The target is the bacterial large ribosomal subunit protein uL24: MNKIKVKDEVILIAGKDKGSIGTVTKITNNKVVVEGLNIAKKHVKPNPNAGVTGGIIDTEMPVAISNVAIYNAKTKKADRVGMRSDKEGNKERFFKSNGDSIV

The starting binder is a nanobody: QVQLQESGGGLVQAGGSLRLSCTASGRLDGIAVMGWFRQAPGKDREFVAAINLRNGKTDNAGSVKGRFTISRDNAKNTVYLQMNSLKPEDTAVYYCAASRSIRYTDEERYDYWGQGTQVTVSS

The two are predicted to dock like this:
């Protein structure tokens, strides 16, 4: 679980969006933000210099990294991340269920 | 365990409009996206439009942008495809589809499909 990276496809294993699959867009402090999921209404202050109108905005909120799992699209199931050396000797991640590389 | 039922297809003259509906029933847990694909005779099935059911964001294929609008009625578990300014090249079987994944332009991400509804645009 702790080898999740930005741009990984993950499935939520807990919470209101349990079972939904999305792409990790941000990782901080043992939390991840998943595109299009875990939406909450958030009061955002106006910032005309940044083009922010403000008000009550739907916002992708962080989820605990323990509440996501890597998603294996071939098996269509949550999976686990393994580590191995590739043909060039570099470390690579792989799906433990079927051995496919996680790119 | 998810059933999708399309309606609203038919014959229309070029320049006209149709509205397709797709109602989802069954176990909808995890479904994040509903969308539309189409298949013209002799061609591969192609993405048309999709809506993220969690935040309401939509995306349309370039070929229909500005002419087709996808929308939803969450209370009825229904999505709509409003098709305006129809052209003969829009003639196809239109399929509703549902996905747990927000990567909604990739046909392989859709686990559930309707039976399709024919749209025919005459010149």
């Amino acid at each position: 679980m702790n080898k999740i990276k930005v741009k990984d496809e993950v499935i939520l294993i807990a919470g209101k969006d349990k079972g939904s699959i999305g792409t990790v867009t941000k990782i901080t402090n043992n939390k991840v933000v998943v595109e299009g999921l875990n939406i909450a209404k958030k009061h955002v202050k106006p910032n005309p210099n940044a083009g922010v109108t403000g008000g009550i905005i739907d916002t992708e909120m962080p989820v605990a990294i323990s509440n996501v799992a890597i998603y294996n699209a071939k098996t269509k199931k949550a999976d686990r991340v393994g580590m191995r050396s590739d043909k060039e000797g570099n470390k690579e991640r792989f799906f433990k269920s079927n051995g496919d590389s996680i790119v | 365990q998810v059933q999708l039922q399309e309606s609203g297809g038919g014959l229309v003259q070029a320049g006209g409009s149709l509205r397709l509906s797709c109602t989802a029933s069954g176990r909808l847990d995890g479904i994040a996206v509903m969308g539309w694909f189409r298949q013209a005779p002799g061609k591969d099935r192609e993405f048309v439009a999709a809506i993220n059911l969690r935040n309401g964001k939509t995306d349309n294929a370039g070929s229909v942008k500005g002419r087709f609008t996808i929308s939803r009625d969450n209370a009825k578990n229904t999505v709509y495809l409003q098709m305006n300014s129809l052209k003969p090249e829009d003639t196809a079987v239109y399929y509703c589809a549902a996905s747990r994944s927000i990567r909604y332009t990739d046909e392989e991400r859709y686990d559930y499909w309707g039976q399709g509804t024919q749209v025919t645009v005459s010149s």

The site is a patch of target strands and loops. In the binder's CDR3 loop, Arg100 and Ile102 form backbone hydrogen bonds with the backbone of target Ile21, while Gly30 in CDR1 hydrogen bonds to neighboring target Ser20. Salt bridges join binder Arg54, in CDR2, to target Asp17, and binder Arg109, in CDR3, to target Glu9. Numbering runs sequentially along each chain, with no antibody scheme. All structures and outcomes here are computed predictions, not measurements, and real binding may differ.

Round 1 changes binder Arg54 to Gly, removing a side chain that pairs with target Asp17 and hydrogen bonds to Ser20. Were the binder to take this on, the predicted result would be essentially no change in binding. Gly54 only grazes target Ile39, but binder Gly30 gains a backbone hydrogen bond with target Lys18, which may offset the loss. The starting sequence remains the working design.

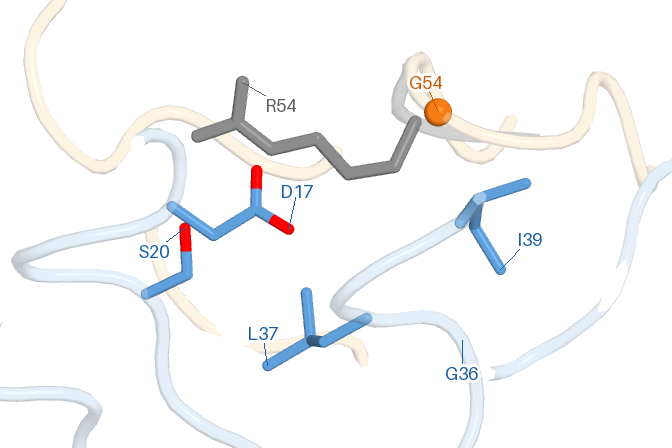
Arg54 to Gly, with the old side chain in gray, the new residue in orange, and target Asp17, Ser20, Gly36, Leu37 and Ile39 in blue. The close-ups each come from a single predicted structure, whose polar contacts are dashed; the text goes by what most predictions agree on, which may be fewer bonds.

Round 2 makes two CDR3 changes, Ser101 to Gln and Asp111 to Ile. The serine rests against target Ile21, and the aspartate brushes target Lys76. For this binder, the pair is predicted to hinder binding severely. No reliable bound arrangement emerges, and neither change can be singled out as the cause.

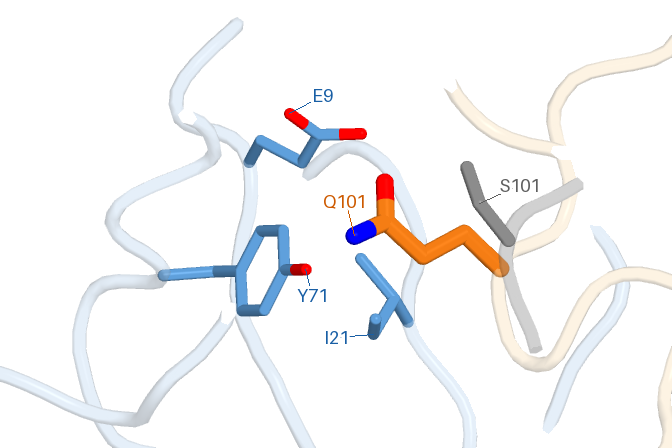
Ser101 to Gln, laid onto the earlier design's pose, with target Glu9, Ile21 and Tyr71.

Round 3 combines Arg54 to Gly with Arg109 to Tyr, replacing the binder's partners for target Asp17 and Glu9. Once this variant is adopted, the binder is expected to hold the target far more loosely, and its placement becomes uncertain. Since Gly54 alone is tolerated, the likely cause is the change at 109, or the loss of both salt bridges together.

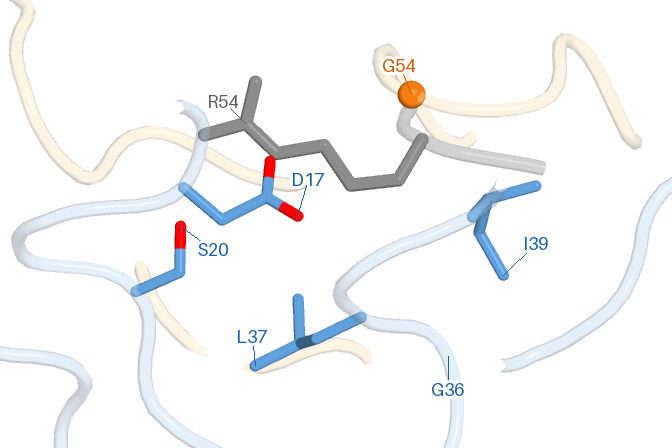
Arg54 to Gly near target Asp17, Ser20 and Ile39.

Round 4 changes only Ser101 to Lys, at the binder position lying against target Ile21. The predicted result is a large loss of binding, with no dependable model of the complex. Position 101 sits between the residues that bond to the target's backbone, so a long, charged side chain may disrupt that pairing.

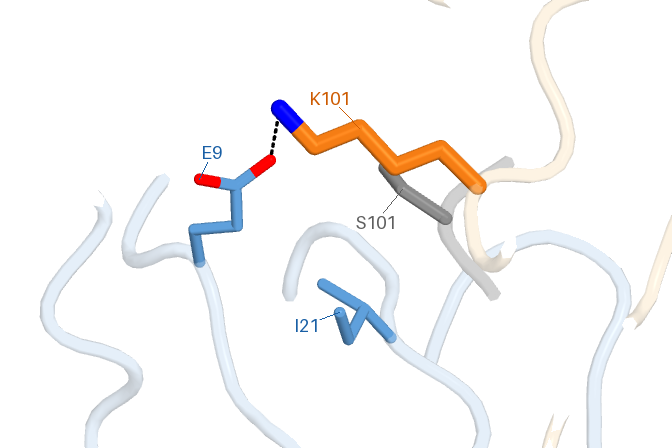
Ser101 to Lys beside target Glu9 and Ile21.

Round 5 tries Ala32 to Arg in CDR1, where the alanine just reaches target Ser20 and Leu37. For this binder, the change is modelled as binding-neutral. The arginine settles against both residues and hydrogen bonds to the backbone of target Gly36. However, binder Arg54 and Ile102 lose their hydrogen bonds to target Ser20 and Ile21, so gains and losses plausibly cancel.

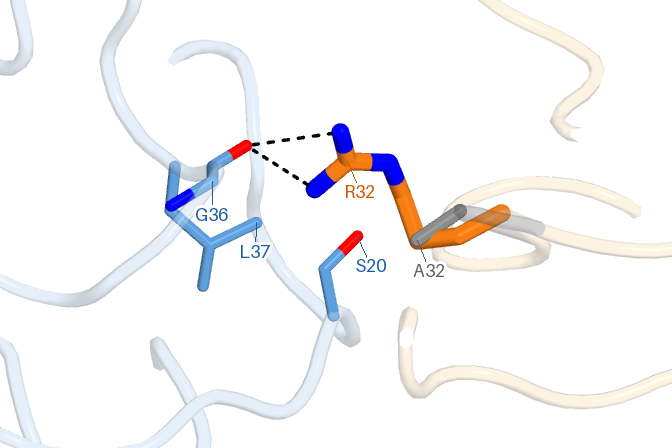
Ala32 to Arg with target Ser20, Gly36 and Leu37.

Round 6 changes Gly30 to Tyr, where the binder's backbone bonds to target Ser20. With this variant adopted, predicted binding is far looser, and the binder has no well-defined position. The loop may need glycine's flexibility, or there may be no room for a ring.

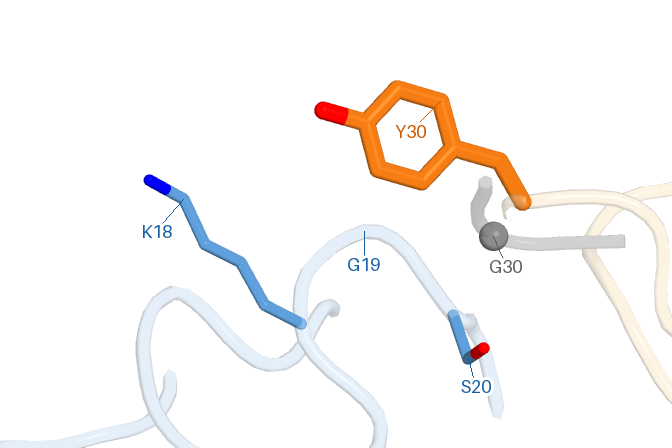
Gly30 to Tyr alongside target Lys18, Gly19 and Ser20.

Round 7 changes Asn55 to Thr in CDR2. The asparagine skims target Gly36, Ile39 and Asp58. Were the binder to take on threonine, computed binding would stay about level. Thr55 keeps only a faint contact with Asp58, and binder Ile102 loses its backbone bond to target Ile21. The contacts do not explain why that loss costs so little.

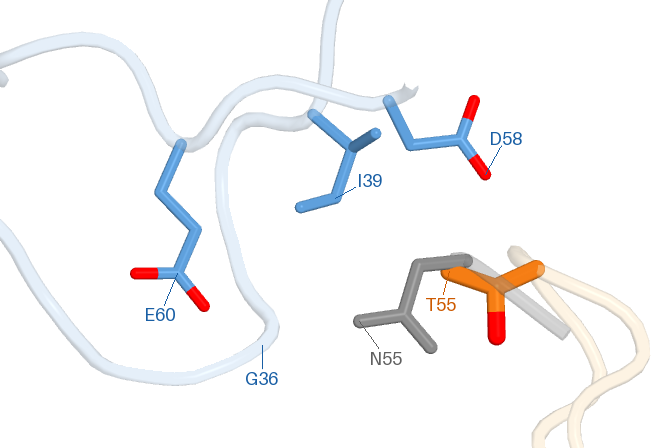
Asn55 to Thr among target Gly36, Ile39, Asp58 and Glu60.

Round 8 tries Arg54 to Lys, at the binder's contact with target Asp17 and Ser20. For this binder, lysine is predicted to help binding. It preserves the packing, salt bridge and hydrogen bond, and also leans on target Leu37. The slimmer side chain may fit more easily while supplying the same charge. Lys54 enters the working design.

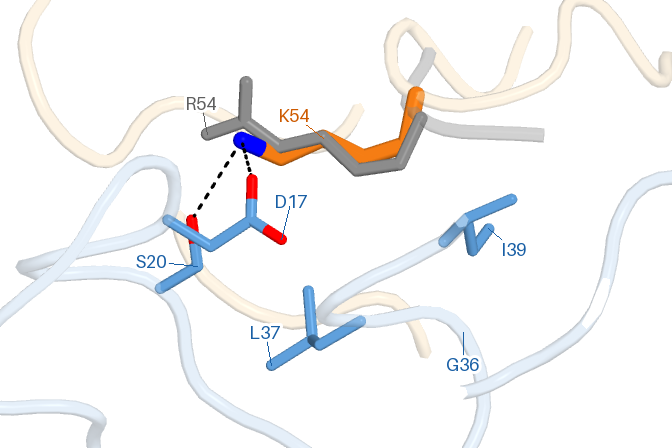
Arg54 to Lys with target Asp17, Ser20 and Leu37.

Round 9 changes binder Ala32 to Phe, where the alanine now lightly touches only target Ser20. Once this variant is adopted, the binder is expected to bind much more loosely, and it cannot be placed reliably. Size alone is an unlikely reason, since arginine is tolerated in round 5. A rigid ring probably cannot bend aside as a flexible chain can.

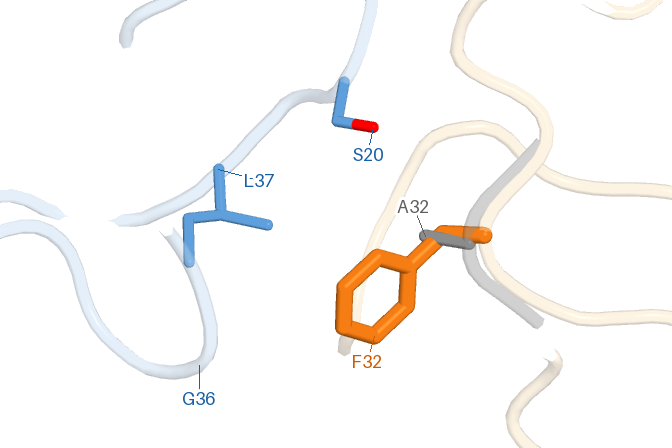
Ala32 to Phe near target Ser20, Gly36 and Leu37.

Round 10 changes Tyr104 to Leu, at a CDR3 position with no lasting target contact. The predicted result is no real change in binding. Leucine also stays clear of the target, although a salt bridge appears between binder Asp111 and target Lys76. That bridge apparently adds little alone, and the working design keeps its tyrosine.

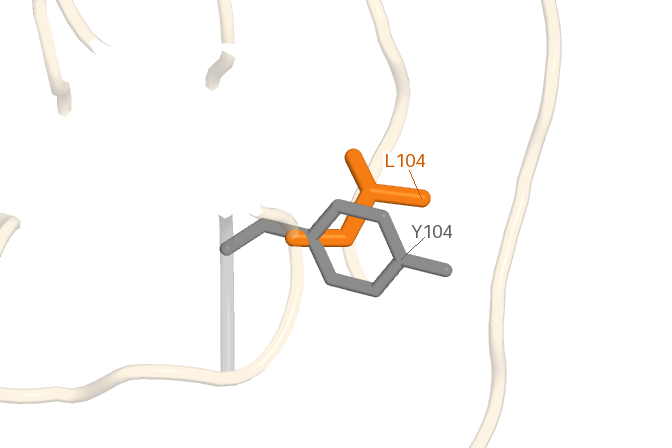
Tyr104 to Leu, with no target residue close enough to draw.

Round 11 tries Ile102 to Phe. In the working design, this isoleucine bonds to the backbone of target Ile21 and nestles against Glu35 and Gly36. For this binder, phenylalanine is predicted to hinder binding greatly. No convincing complex forms in the model, perhaps because the ring is too bulky for a spot where the backbones must come close.

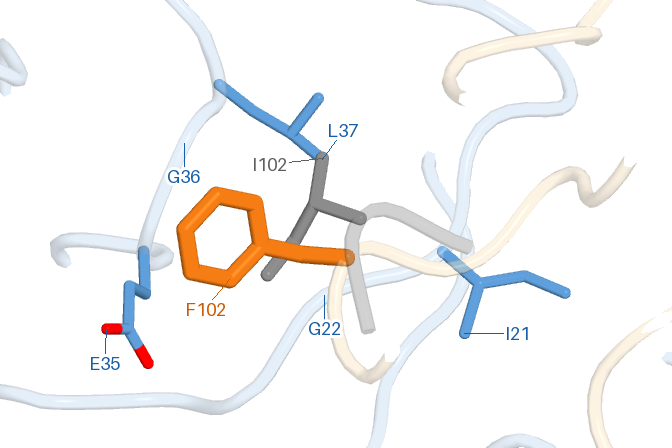
Ile102 to Phe amid target Ile21, Gly22, Glu35, Gly36 and Leu37.

Round 12 pairs Gly30 to Asn with Ser101 to Ala, altering the binder's contacts with target Ser20 and Ile21 respectively. With both adopted, predicted binding is far weaker, and the bound position is unclear. A need for glycine at 30 would fit round 6, but losing the serine's hydroxyl could matter too.

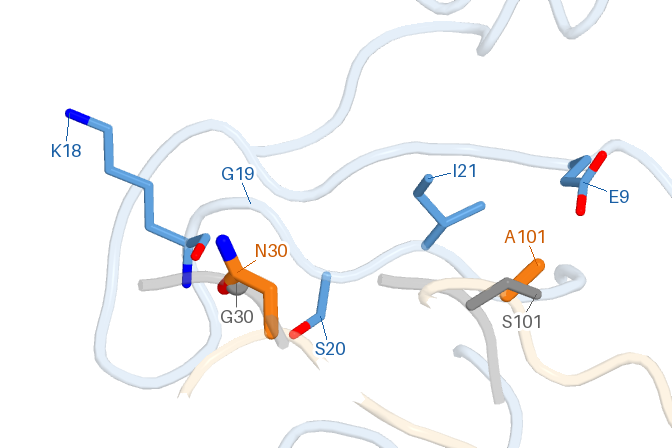
Gly30 to Asn and Ser101 to Ala, with target Glu9, Lys18, Gly19, Ser20 and Ile21.

Round 13 changes Val33 to Ala in CDR1, where the valine has no consistent contact with the target. Were the binder to take this on, no change in binding would be expected. Alanine makes no steady contact either. The bridge from binder Asp111 to target Lys76 appears again, still without evident benefit.

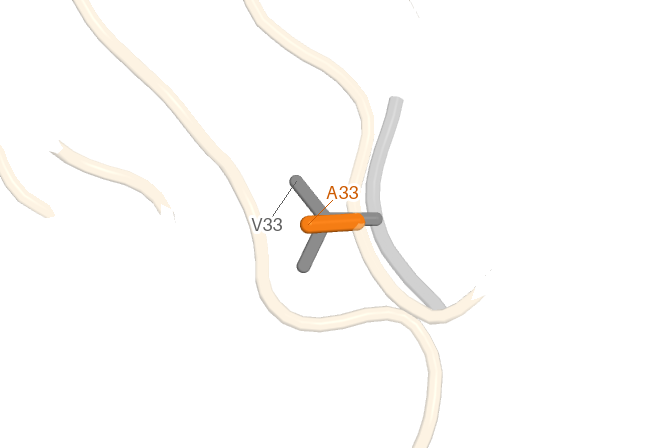
Val33 to Ala, with no target residue within drawing range.

Round 14 changes Arg103 to Phe in CDR3, where the arginine grazes target Thr23. For this binder, the swap hinders predicted binding. Phenylalanine only brushes target Glu9 and Thr23, and binder Lys54 loses its hydrogen bond to target Ser20. A positive charge probably suits the neighborhood of acidic Glu9 better than a hydrophobic ring does.

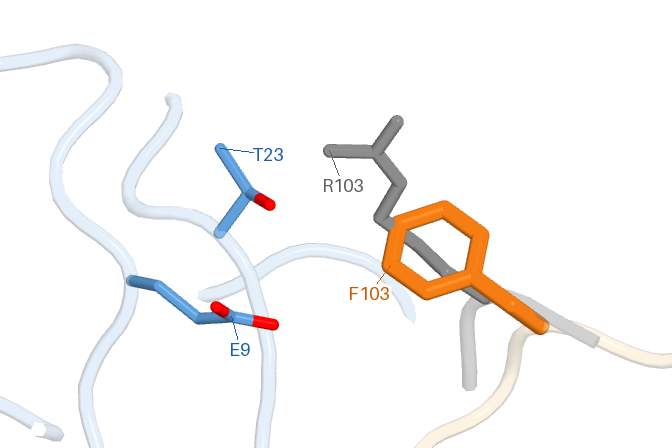
Arg103 to Phe beside target Glu9 and Thr23.

Round 15 combines Asp29 to Glu in CDR1 with Tyr104 to Leu. The aspartate just reaches target Lys18, while the tyrosine has no regular partner. Once this variant is adopted, the binder is predicted to bind more tightly. Glu29 lies against Lys18 and forms a salt bridge with it, while Leu104 stays off the target. Binder Asp111 pairs with target Lys76, and binder Lys54 gives up its bond to target Ser20. Because Leu104 alone is neutral, glutamate's longer reach is the likelier cause, though the changes may cooperate. Both join the working design.

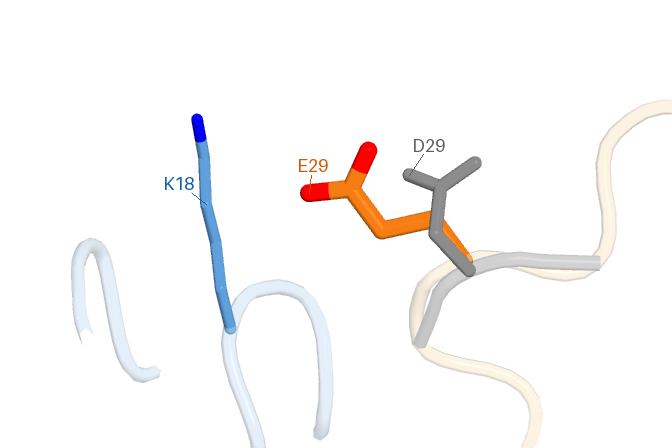
Asp29 to Glu next to target Lys18.

Round 16 changes binder Ile102 to Thr. The isoleucine now rests on target Glu35 and Leu37 while bonding to the backbone of Ile21. Were the binder to take on threonine, the predicted result would be a large improvement in binding. Thr102 keeps the backbone bond, sits against target Gly36 and Leu37, and adds a hydrogen bond to the backbone of Glu35. Binder Asn52 also gains one to the backbone of Gly36, although binder Glu29 loses its hold on target Lys18. Threonine is branched like isoleucine but smaller, and its hydroxyl likely suits this stretch of accessible backbone. Thr102 is carried forward.

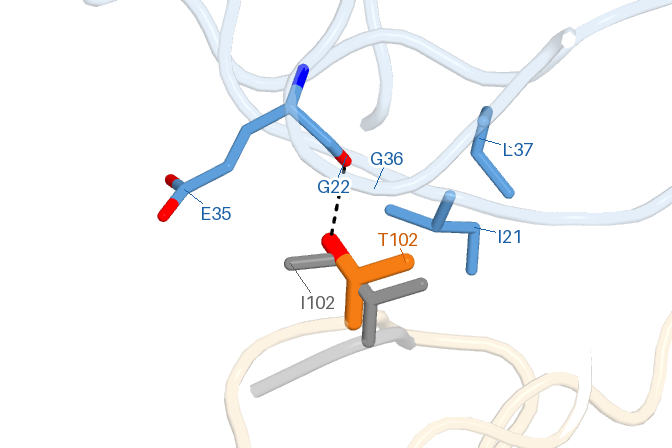
Ile102 to Thr amid target Ile21, Gly22, Glu35, Gly36 and Leu37.

Round 17 repeats Val33 to Ala on the updated working design, where the valine still lacks a stable target contact. For this binder, the change is again computed to be binding-neutral. Alanine also stays out of the interface, which probably explains the result, and valine remains.

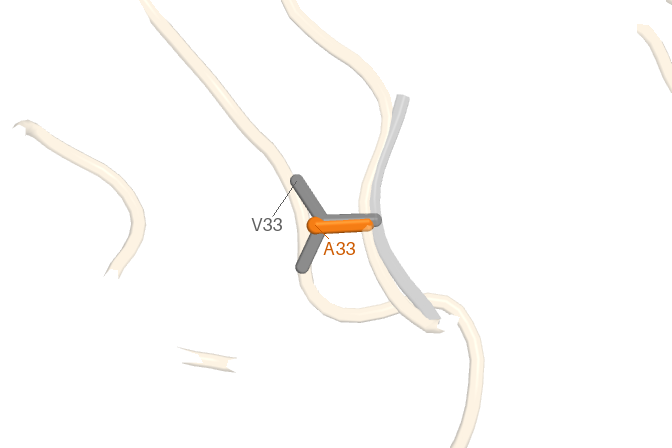
Val33 to Ala, with no target residue near enough to show.

Round 18 changes Thr105 to Ser, at another CDR3 position without a persistent target contact. With serine adopted, the binder is expected to bind about as before. Serine finds no partner on the target, so the missing methyl group seems unimportant. The working design keeps threonine.

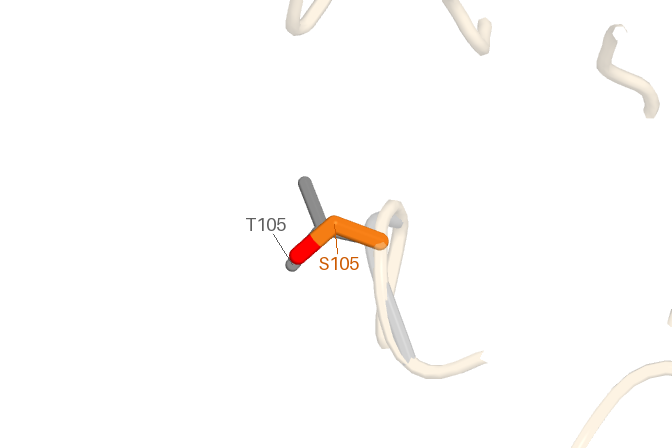
Thr105 to Ser, with no target residue close enough to appear.

Round 19 changes binder Lys54 back to Arg. The lysine currently lies against target Asp17 and forms a salt bridge with it. The predicted result is no appreciable change in binding. Arginine keeps those contacts and restores the hydrogen bond to target Ser20. Lysine's earlier advantage therefore seems to depend on the surrounding sequence, but Lys54 stays.

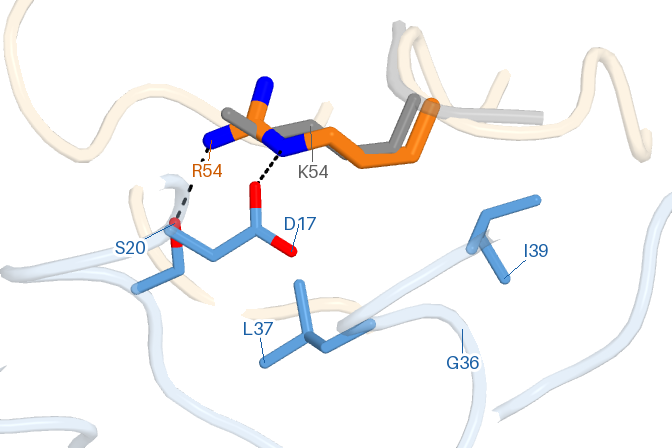
Lys54 to Arg with target Asp17, Ser20 and Leu37.

The best design overall comes from round 16 and carries Asp29 to Glu, Arg54 to Lys, Ile102 to Thr and Tyr104 to Leu. Its interface is modelled with confidence, and it is predicted to bind far better than the starting nanobody.

Its sequence is: QVQLQESGGGLVQAGGSLRLSCTASGRLEGIAVMGWFRQAPGKDREFVAAINLKNGKTDNAGSVKGRFTISRDNAKNTVYLQMNSLKPEDTAVYYCAASRSTRLTDEERYDYWGQGTQVTVSS

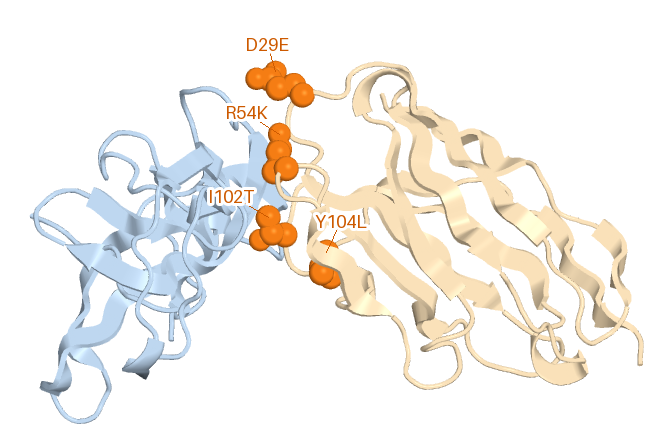
The whole final complex, with the target in pale blue, the binder in pale orange, and side chains that differ from the start as orange spheres.

Against this target, the predictions favor a binder whose positions 100 to 102 lie close along target Ile21, backbone to backbone. Binder Arg100 also hydrogen bonds to target Tyr71 and the backbone of Lys76. Serine is the best-supported choice at 101, and 102 does best with threonine, a small side chain able to bond to the backbone of target Glu35. Binder Gly30 and Asn52 add hydrogen bonds to target Ser20 and Gly36.

Around that core, the predictions favor complementary charges: binder Arg103 and Arg109 facing target Glu9, binder Asp111 facing target Lys76, and lysine or arginine at 54 facing target Asp17, though that last charge is dispensable in the starting design. Glutamate at 29 appears useful, but its salt bridge does not persist. Binder positions 33, 55, 104 and 105 tolerate the substitutions tried. The changes to avoid are aromatic rings at 30, 32, 102 and 103, lysine at 101, and removing the charges at 54 and 109 together.